Changing a minibinder against a fungal SGNH hydrolase

The target was an SGNH hydrolase-type esterase domain-containing protein from Eurotiales.

Target sequence: MLDNEVEAQPGHTIDQVKAAAQNSIHYRPNLVLINAGTNDCRRQIDIPHAGDRMRSLIEMLLNAEGMERTTIILSTLIPSTEFSTALHRPEVNDQYRTLVRQMQREGVHIVLADMDPDVPSNASNQLSFPGDYTTHGVTDDTHPNEQGYRKMAHVWHKAVIDVSDRGFLQ

Starting binder: QKTSAERLEELEDNPEELIKEALADDPDNDAILFFVKAERLPPDDDATEEDEGKSPFLITIRSVYSGEELSVKVYLKAAEQ

Folding the sequences together gives this model.
Amino acid sequence: MLDNEVEAQPGHTIDQVKAAAQNSIHYRPNLVLINAGTNDCRRQIDIPHAGDRMRSLIEMLLNAEGMERTTIILSTLIPSTEFSTALHRPEVNDQYRTLVRQMQREGVHIVLADMDPDVPSNASNQLSFPGDYTTHGVTDDTHPNEQGYRKMAHVWHKAVIDVSDRGFLQ
Amino acid sequence: QKTSAERLEELEDNPEELIKEALADDPDNDAILFFVKAERLPPDDDATEEDEGKSPFLITIRSVYSGEELSVKVYLKAAEQ
């Protein structure tokens, strides 16, 4: 038998994403796209300070040699019906919106990719349950299907255009 | 392995499709970290009227988790000097 499957580790938390970024930083990107924090919500990791952990990740990127003018696109967390994620996602998204505004005032080249369908201005591009999370009649509580990923890609693409319109790309 | 010409042909299809392909590459897409190089290209004759006043950029997206790189040409406003 039969339980030959190893339980997967939880997905990457904000701090794990920071560690992965450190391991690859010598790639020297000039633009970084980040969606992280769903797993912090699922695991209930210090939710009131998720924005502080995200700030620490972004500062690590911007402090790397040659990356002080790197542009950051920070995504809000996508919908989930997993209980802890659904409960905590709104607070993390509010922290990220505040963080982006704060870092913009500090002169950081940063924009928000707001994928949160609870914001009315996002209505035309929203991920929606169950259709965007269902594959072959099975609905995932957290991971979009290909249709959902196309909606996310649309939001990311609009954020790249926003970065361009702000004069952040050289 | 694909040649540079084959990658350029794929690049002209759709920047949203490129981003979608990058997202779908990781089956556990719980966290996304894309390292991107947005490189300004020389002016070309391929721009349409909709892209007037924009510069061509090569956008190369690397997923930090998978290591796969995908590229697309996109017309964007460049920073003024």

All structures and binding effects described here were computed, and would need experiments to confirm them.

The first variant combined E16Q, in the binder's first helix, with Y65L, in a loop. Glu16 had hydrogen-bonded to target His154 and His157, while Tyr65 had rested against target His12 and Ala20. Predicted binding was about the same. Gln16 still touched His157 but lost both hydrogen bonds, and Leu65 kept only His12, suggesting that the lost contacts mattered little here. The starting binder remained the working design.

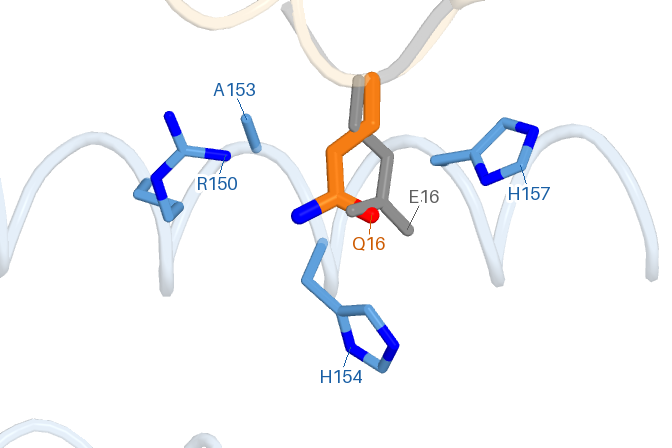
E16Q near target His154 and His157, with the old side chain gray, the new one orange and target residues blue. Each close-up shows one of several predicted models, with close polar atoms joined by dashes; only those that persist from model to model count as bonds in the text.

Next came E12L and D13Y, replacing two acidic helix residues that had no lasting contact with the target. This variant was predicted to bind more tightly. Leu12 settled against target Ala153, Trp156 and His157, and Tyr13 lay along target Glu146, Tyr149 and Arg150, hydrogen-bonding to the glutamate. Binder Leu8 and Glu9 gained contacts too. Leucine and tyrosine probably covered this partly nonpolar surface better than the acids could, though their contributions were not separated. Both entered the working design.

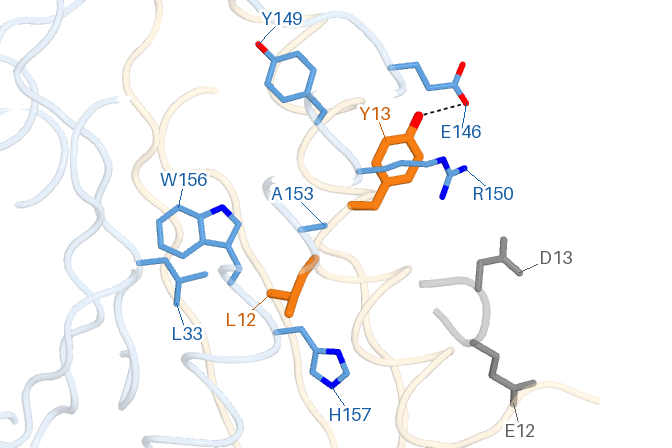
E12L and D13Y near target Tyr149, Arg150 and Trp156, with the old binder laid onto the new pose.

A5I and L76F followed. Helix residue Ala5 had grazed target His157, and Leu76, in the third strand, had touched target Leu169. The pair was predicted to diminish binding greatly. Phe76 added target Val160 and Ser164, but Ile5 held no contact, and binder Leu8 and Glu9 lost interactions. Loosening the helix may have outweighed the gain on the strand.

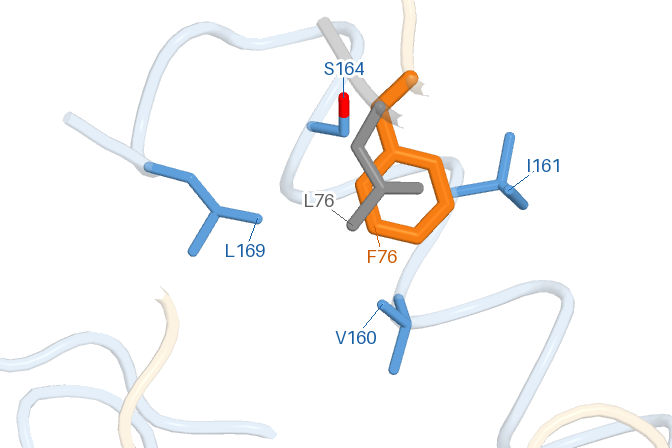
L76F beside target Val160, Ser164 and Leu169.

The fourth variant carried I19V, L33F, A38E and A78L. In the binder's first strand, Leu33 had nestled against target Val17, Ala20 and Ala21, and the Ala38 backbone had bonded to target Asn30. Ile19 had no steady partner, and Ala78 had brushed target Leu169. The variant was predicted to bind far worse, and it could not be placed reliably on the target. Crowding by Phe33 was one possibility, but there were no dependable contacts to support it.

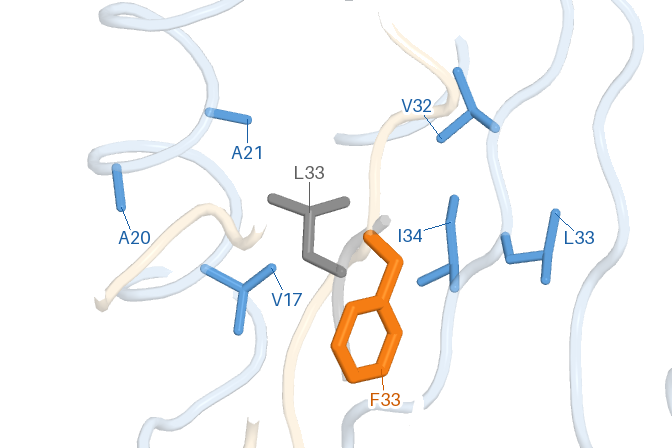
L33F with target Val17, Ala20 and Ala21.

Then came L12Y, L23E, P27L and K77E. Leu12 had sat against target Ala153, Trp156 and His157, Leu23 had skimmed target His143 and Tyr149, and the Pro27 backbone had bonded to His143. Lys77 had formed a salt bridge with target Asp165. Together these changes were expected to reduce affinity sharply. Binder positions 12, 23 and 27 lost contact, and Glu77 scarcely reached the target. Tyrosine may have been too bulky for the leucine's place, while glutamate brought a like charge toward Asp165.

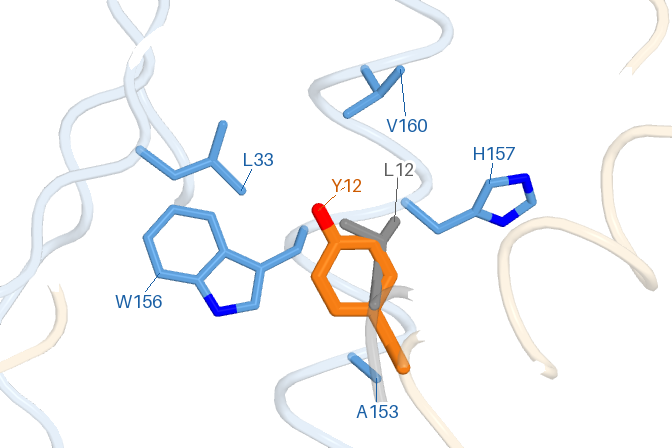
L12Y near target Ala153, Trp156 and His157.

The sixth variant paired I32Y with A78L. Ile32, in the first strand, had bonded backbone to backbone with target Asn35 and touched target Trp156, while Ala78 had just reached target Leu169. This one was predicted to bind more weakly. Tyr32 kept the same partners and Leu78 had none, while binder Leu33 lost target Ala20. These modest differences did not clearly explain the result.

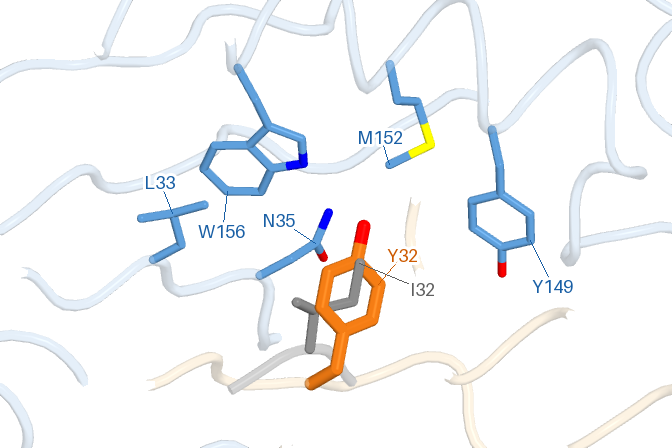
I32Y beside target Asn35 and Trp156.

A31H and A38N altered two alanines flanking the core of that strand. Ala31 had lightly touched target His12, Val17 and Asn35, and Ala38 had made its backbone bond to target Asn30. Binding was predicted to be much worse. His31 bonded to the His12 backbone and Asn38 added a bond to Asn30, yet binder Glu9 lost contacts and binder Glu10 lost its salt bridge to target Arg150. Accommodating the larger residues may have unsettled the helix.

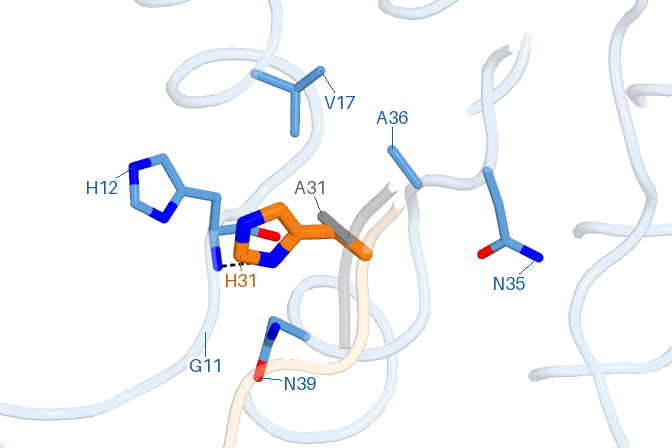
A31H near target Gly11, His12 and Val17.

The next variant joined F35Y to A78L. Phe35, in the first strand, had been surrounded by target Ala21, Ser24, Ile25, Tyr27, Pro29, Val32 and Leu61, whereas Ala78 had only brushed target Leu169. It was predicted to bind far more weakly. Tyr35 filled the same pocket and bonded to the Ala21 backbone, and Leu78 again found no partner. Burying a hydroxyl in a mostly nonpolar pocket may have cost more than the bond repaid, although A78L could also have contributed.

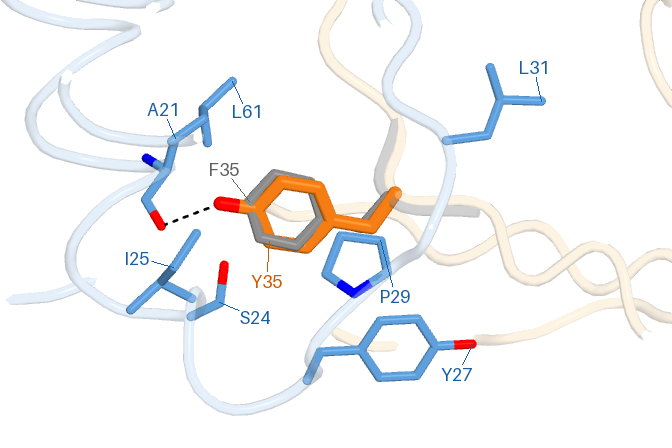
F35Y among target Ala21, Ile25, Pro29 and Leu61.

Y13L, A31L, F57M and R62K were tried together. Tyr13 had engaged target Glu146, Tyr149 and Arg150, and Ala31 had grazed target His12, Val17 and Asn35. In the second strand, Phe57 had met target Leu169 and Gln170, and Arg62 target Tyr27. The set was predicted to diminish binding substantially. Leu13 touched target Arg150 and Ala153 but lost Glu146 and Tyr149. Leu31 and Met57 made only faint contact, and Lys62 kept Tyr27. Removing the aromatic rings plausibly left less surface covered.

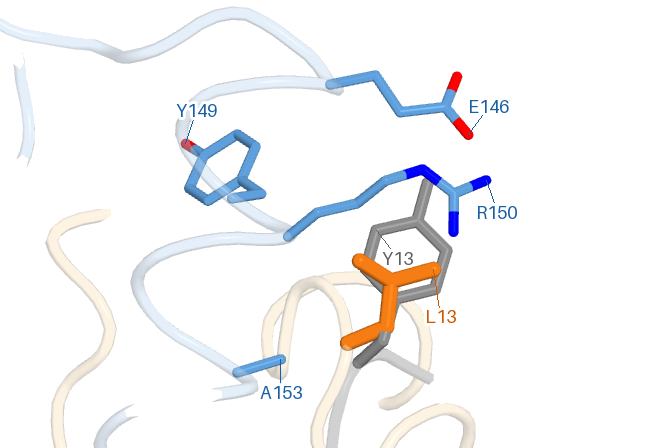
Y13L with target Glu146, Tyr149, Arg150 and Ala153.

The tenth variant contained L8N, D28L, R62Y and V64Q. Leu8 had leaned on target His157 and Val160, loop residue Asp28 on target Pro10, Arg62 on target Tyr27, and Val64 on target Ser24. It was expected to reduce affinity greatly. The binder shifted, leaving Asn8, Leu28 and Tyr62 without steady partners and Gln64 against target Val6. Making two nonpolar contact residues polar may have contributed, but the shift obscured individual effects.

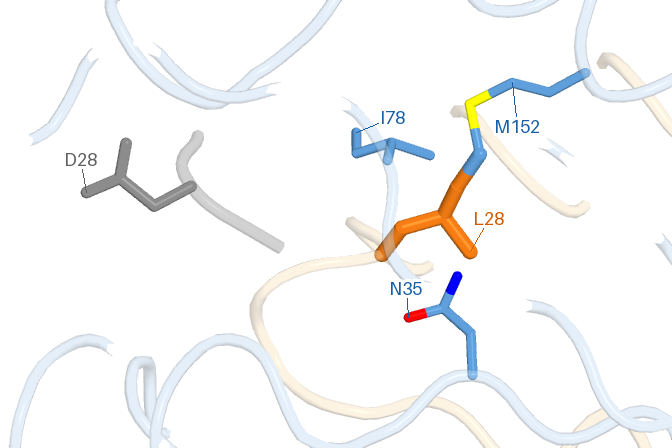
D28L with target Asn35, Ile78 and Met152, the old binder laid onto the new pose.

E9V and D26W came next. Glu9 had touched target Ala153, His154 and His157 and hydrogen-bonded to His154. Asp26, in a loop, had touched target Pro10 and bonded to the backbone of target Gly11. The variant was predicted to bind much worse. Trp26 reached a broad target patch including Ile78, Tyr149 and Met152, but Val9 kept only His157, and binder Glu10 lost its salt bridge. The new packing apparently could not replace the polar contacts.

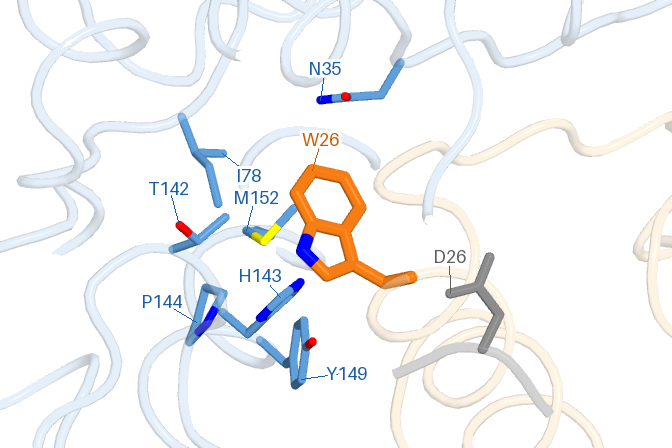
D26W near target His143, Tyr149 and Met152, the old binder laid onto the new pose.

E16Q and Y65L were then repeated, now alongside binder Leu12 and Tyr13. In this setting Glu16 had touched only target Tyr149, while Tyr65 had still met target His12 and Ala20. The pair was predicted to boost binding. Gln16 hydrogen-bonded to the Tyr149 backbone and to target Trp156, Leu65 kept His12, and binder Asp28 gained a salt bridge to target Arg42. Glutamine can donate a hydrogen bond to a backbone carbonyl, as glutamate cannot, and the earlier helix changes had probably brought one within reach. Both changes joined the working design.

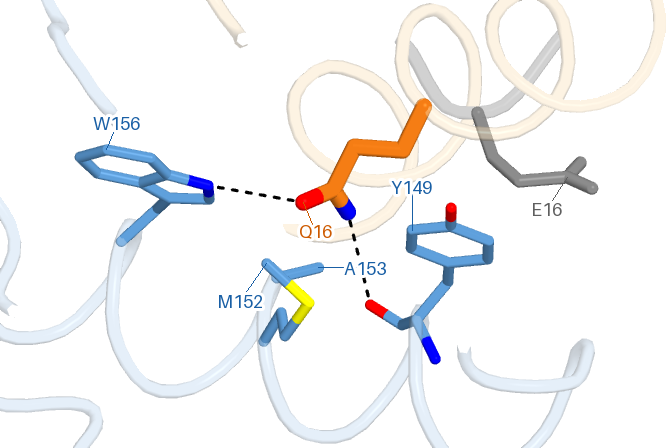
E16Q beside target Tyr149, Met152 and Trp156.

The thirteenth variant made two conservative changes, R7K and K77R. Arg7, in the helix, had no regular target contact, and the Lys77 backbone had bonded to target Ser164. Expected affinity was essentially unchanged. Lys7 stayed uninvolved, while Arg77 kept the backbone bond and added a salt bridge to target Asp165, which seemed to be worth little. Neither change was kept.

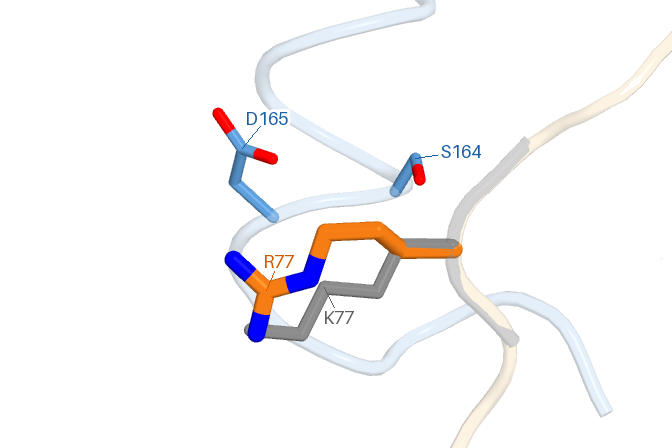
K77R with target Ser164 and Asp165.

L8W, K20P, D30E and A78F followed. Leu8 had touched target His157, and Lys20 target Tyr149. Loop residue Asp30 had hydrogen-bonded to target Asn39 and His143, and Ala78 had skimmed target Leu169 and Gln170. This combination was predicted to bind far more weakly. Trp8 added target Val160, but Glu30 lost the Asn39 bond, and Pro20 and Phe78 held no contacts. Proline lacks a backbone amide hydrogen and may have distorted the helix, consistent with binder Gln16 losing its bond to Tyr149.

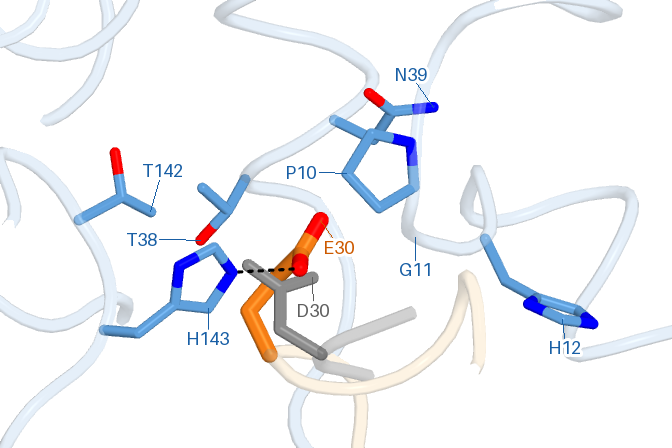
D30E near target Thr38, Asn39 and His143.

D28S and K77Y changed two loops. Asp28 had touched target Pro10, paired with target Arg42 and bonded through its backbone to target Asn39. Lys77 had made its backbone bond to target Ser164. The variant was predicted to bind about as well as the working design, and was set aside. Ser28 traded the salt bridge for a bond to target Gly11, and both backbone bonds survived, which may explain the tolerance.

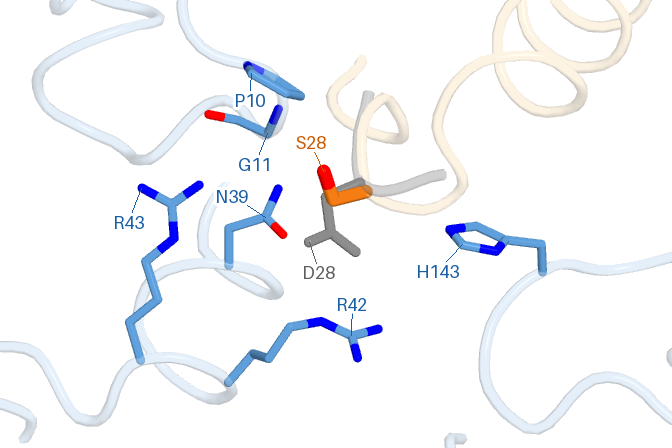
D28S beside target Gly11, Asn39 and Arg42.

Another variant combined E9F, N29L, L33M and the reversal L65Y. Glu9 had hydrogen-bonded to target His154 and His157, and Asn29 to target Gly11. Leu33 had touched target Val17 and Ala21, and Leu65 target His12. These changes were expected to reduce affinity. Met33 reached further, to target Val32, Ile34 and Leu57, and Tyr65 kept His12. Phe9 and Leu29 both found surfaces to rest on, but the hydrogen bonds they gave up may have been worth more.

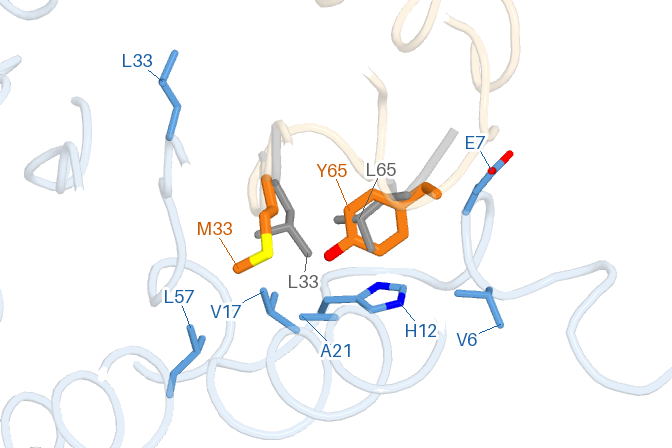
L33M and L65Y with target His12, Val17, Ala21 and Leu57.

Then came E17R, I19D, T48S and K77R. In the helix, Glu17 had sat near the like charge of target Glu146, and Ile19 had grazed target Tyr149. Thr48 had no target partner, and Lys77 had its backbone bond to target Ser164. The set was expected to enhance affinity. Arg17 lightly touched Glu146, Asp19 and Ser48 made no steady contact, and Arg77 paired with target Asp165. Binder Lys20 gained a bond to target Pro144. Since K77R had made little difference alongside R7K, relief of repulsion at position 17 was a plausible, though unisolated, cause. All four changes were carried forward.

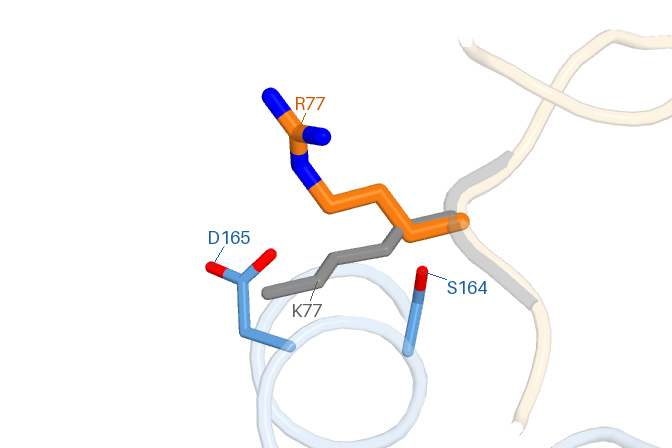
K77R near target Ser164 and Asp165.

The eighteenth variant paired E10D with I32F. Glu10 had formed a salt bridge with target Arg150, and Ile32 had contacted target Asn35 and Trp156. Predicted binding hardly moved. Asp10 preserved the bridge, and Phe32 kept the backbone bond to Asn35 while exchanging Trp156 for target Tyr149 and Met152, apparently an even trade. The working design stayed as it was.

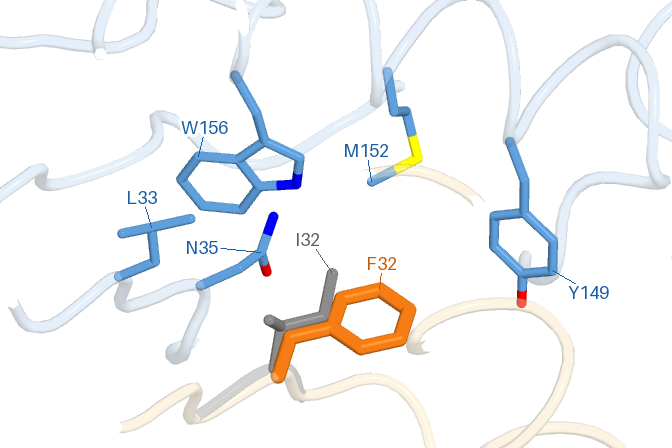
I32F among target Asn35, Tyr149, Met152 and Trp156.

The best design was therefore the seventeenth variant, carrying E12L, D13Y, E16Q, E17R, I19D, T48S, Y65L and K77R. It was predicted to bind far more tightly than the starting binder, with a confidently modelled interface.

Final binder: QKTSAERLEELLYNPQRLDKEALADDPDNDAILFFVKAERLPPDDDASEEDEGKSPFLITIRSVLSGEELSVKVYLRAAEQ

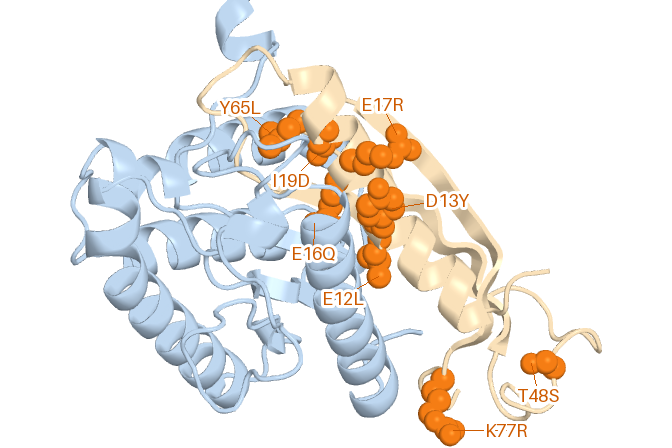
The final complex, with the target pale blue, the binder pale orange and side chains that differ from the start as orange spheres.

Overall, the predictions favored a binder that held this target with both a strand and a helix. Binder residues 32 to 38 made backbone bonds along target Asn30 to Asn35, with Leu33 on a nonpolar patch and Phe35 in a mostly nonpolar pocket. Position 32 accepted isoleucine or phenylalanine. On the binder's helix, the favored pattern was leucine at 8 and 12, tyrosine at 13, a hydrogen-bonding glutamate at 9, an acid at 10 facing target Arg150, glutamine at 16 once Leu12 and Tyr13 were present, and no negative charge at 17 beside target Glu146. Binder loop positions 28 and 77 tolerated substitutions that preserved their backbone bonds.

The features to avoid were less certain, because each came with other changes. In the binder, the predictions disfavored variants with proline in the helix, tyrosine at 12, 32 or 35, larger residues replacing Ala31, Ala38 or Ala78, an acid facing target Asp165, or added nonpolar bulk that came at the expense of the helix's hydrogen bonds and salt bridge.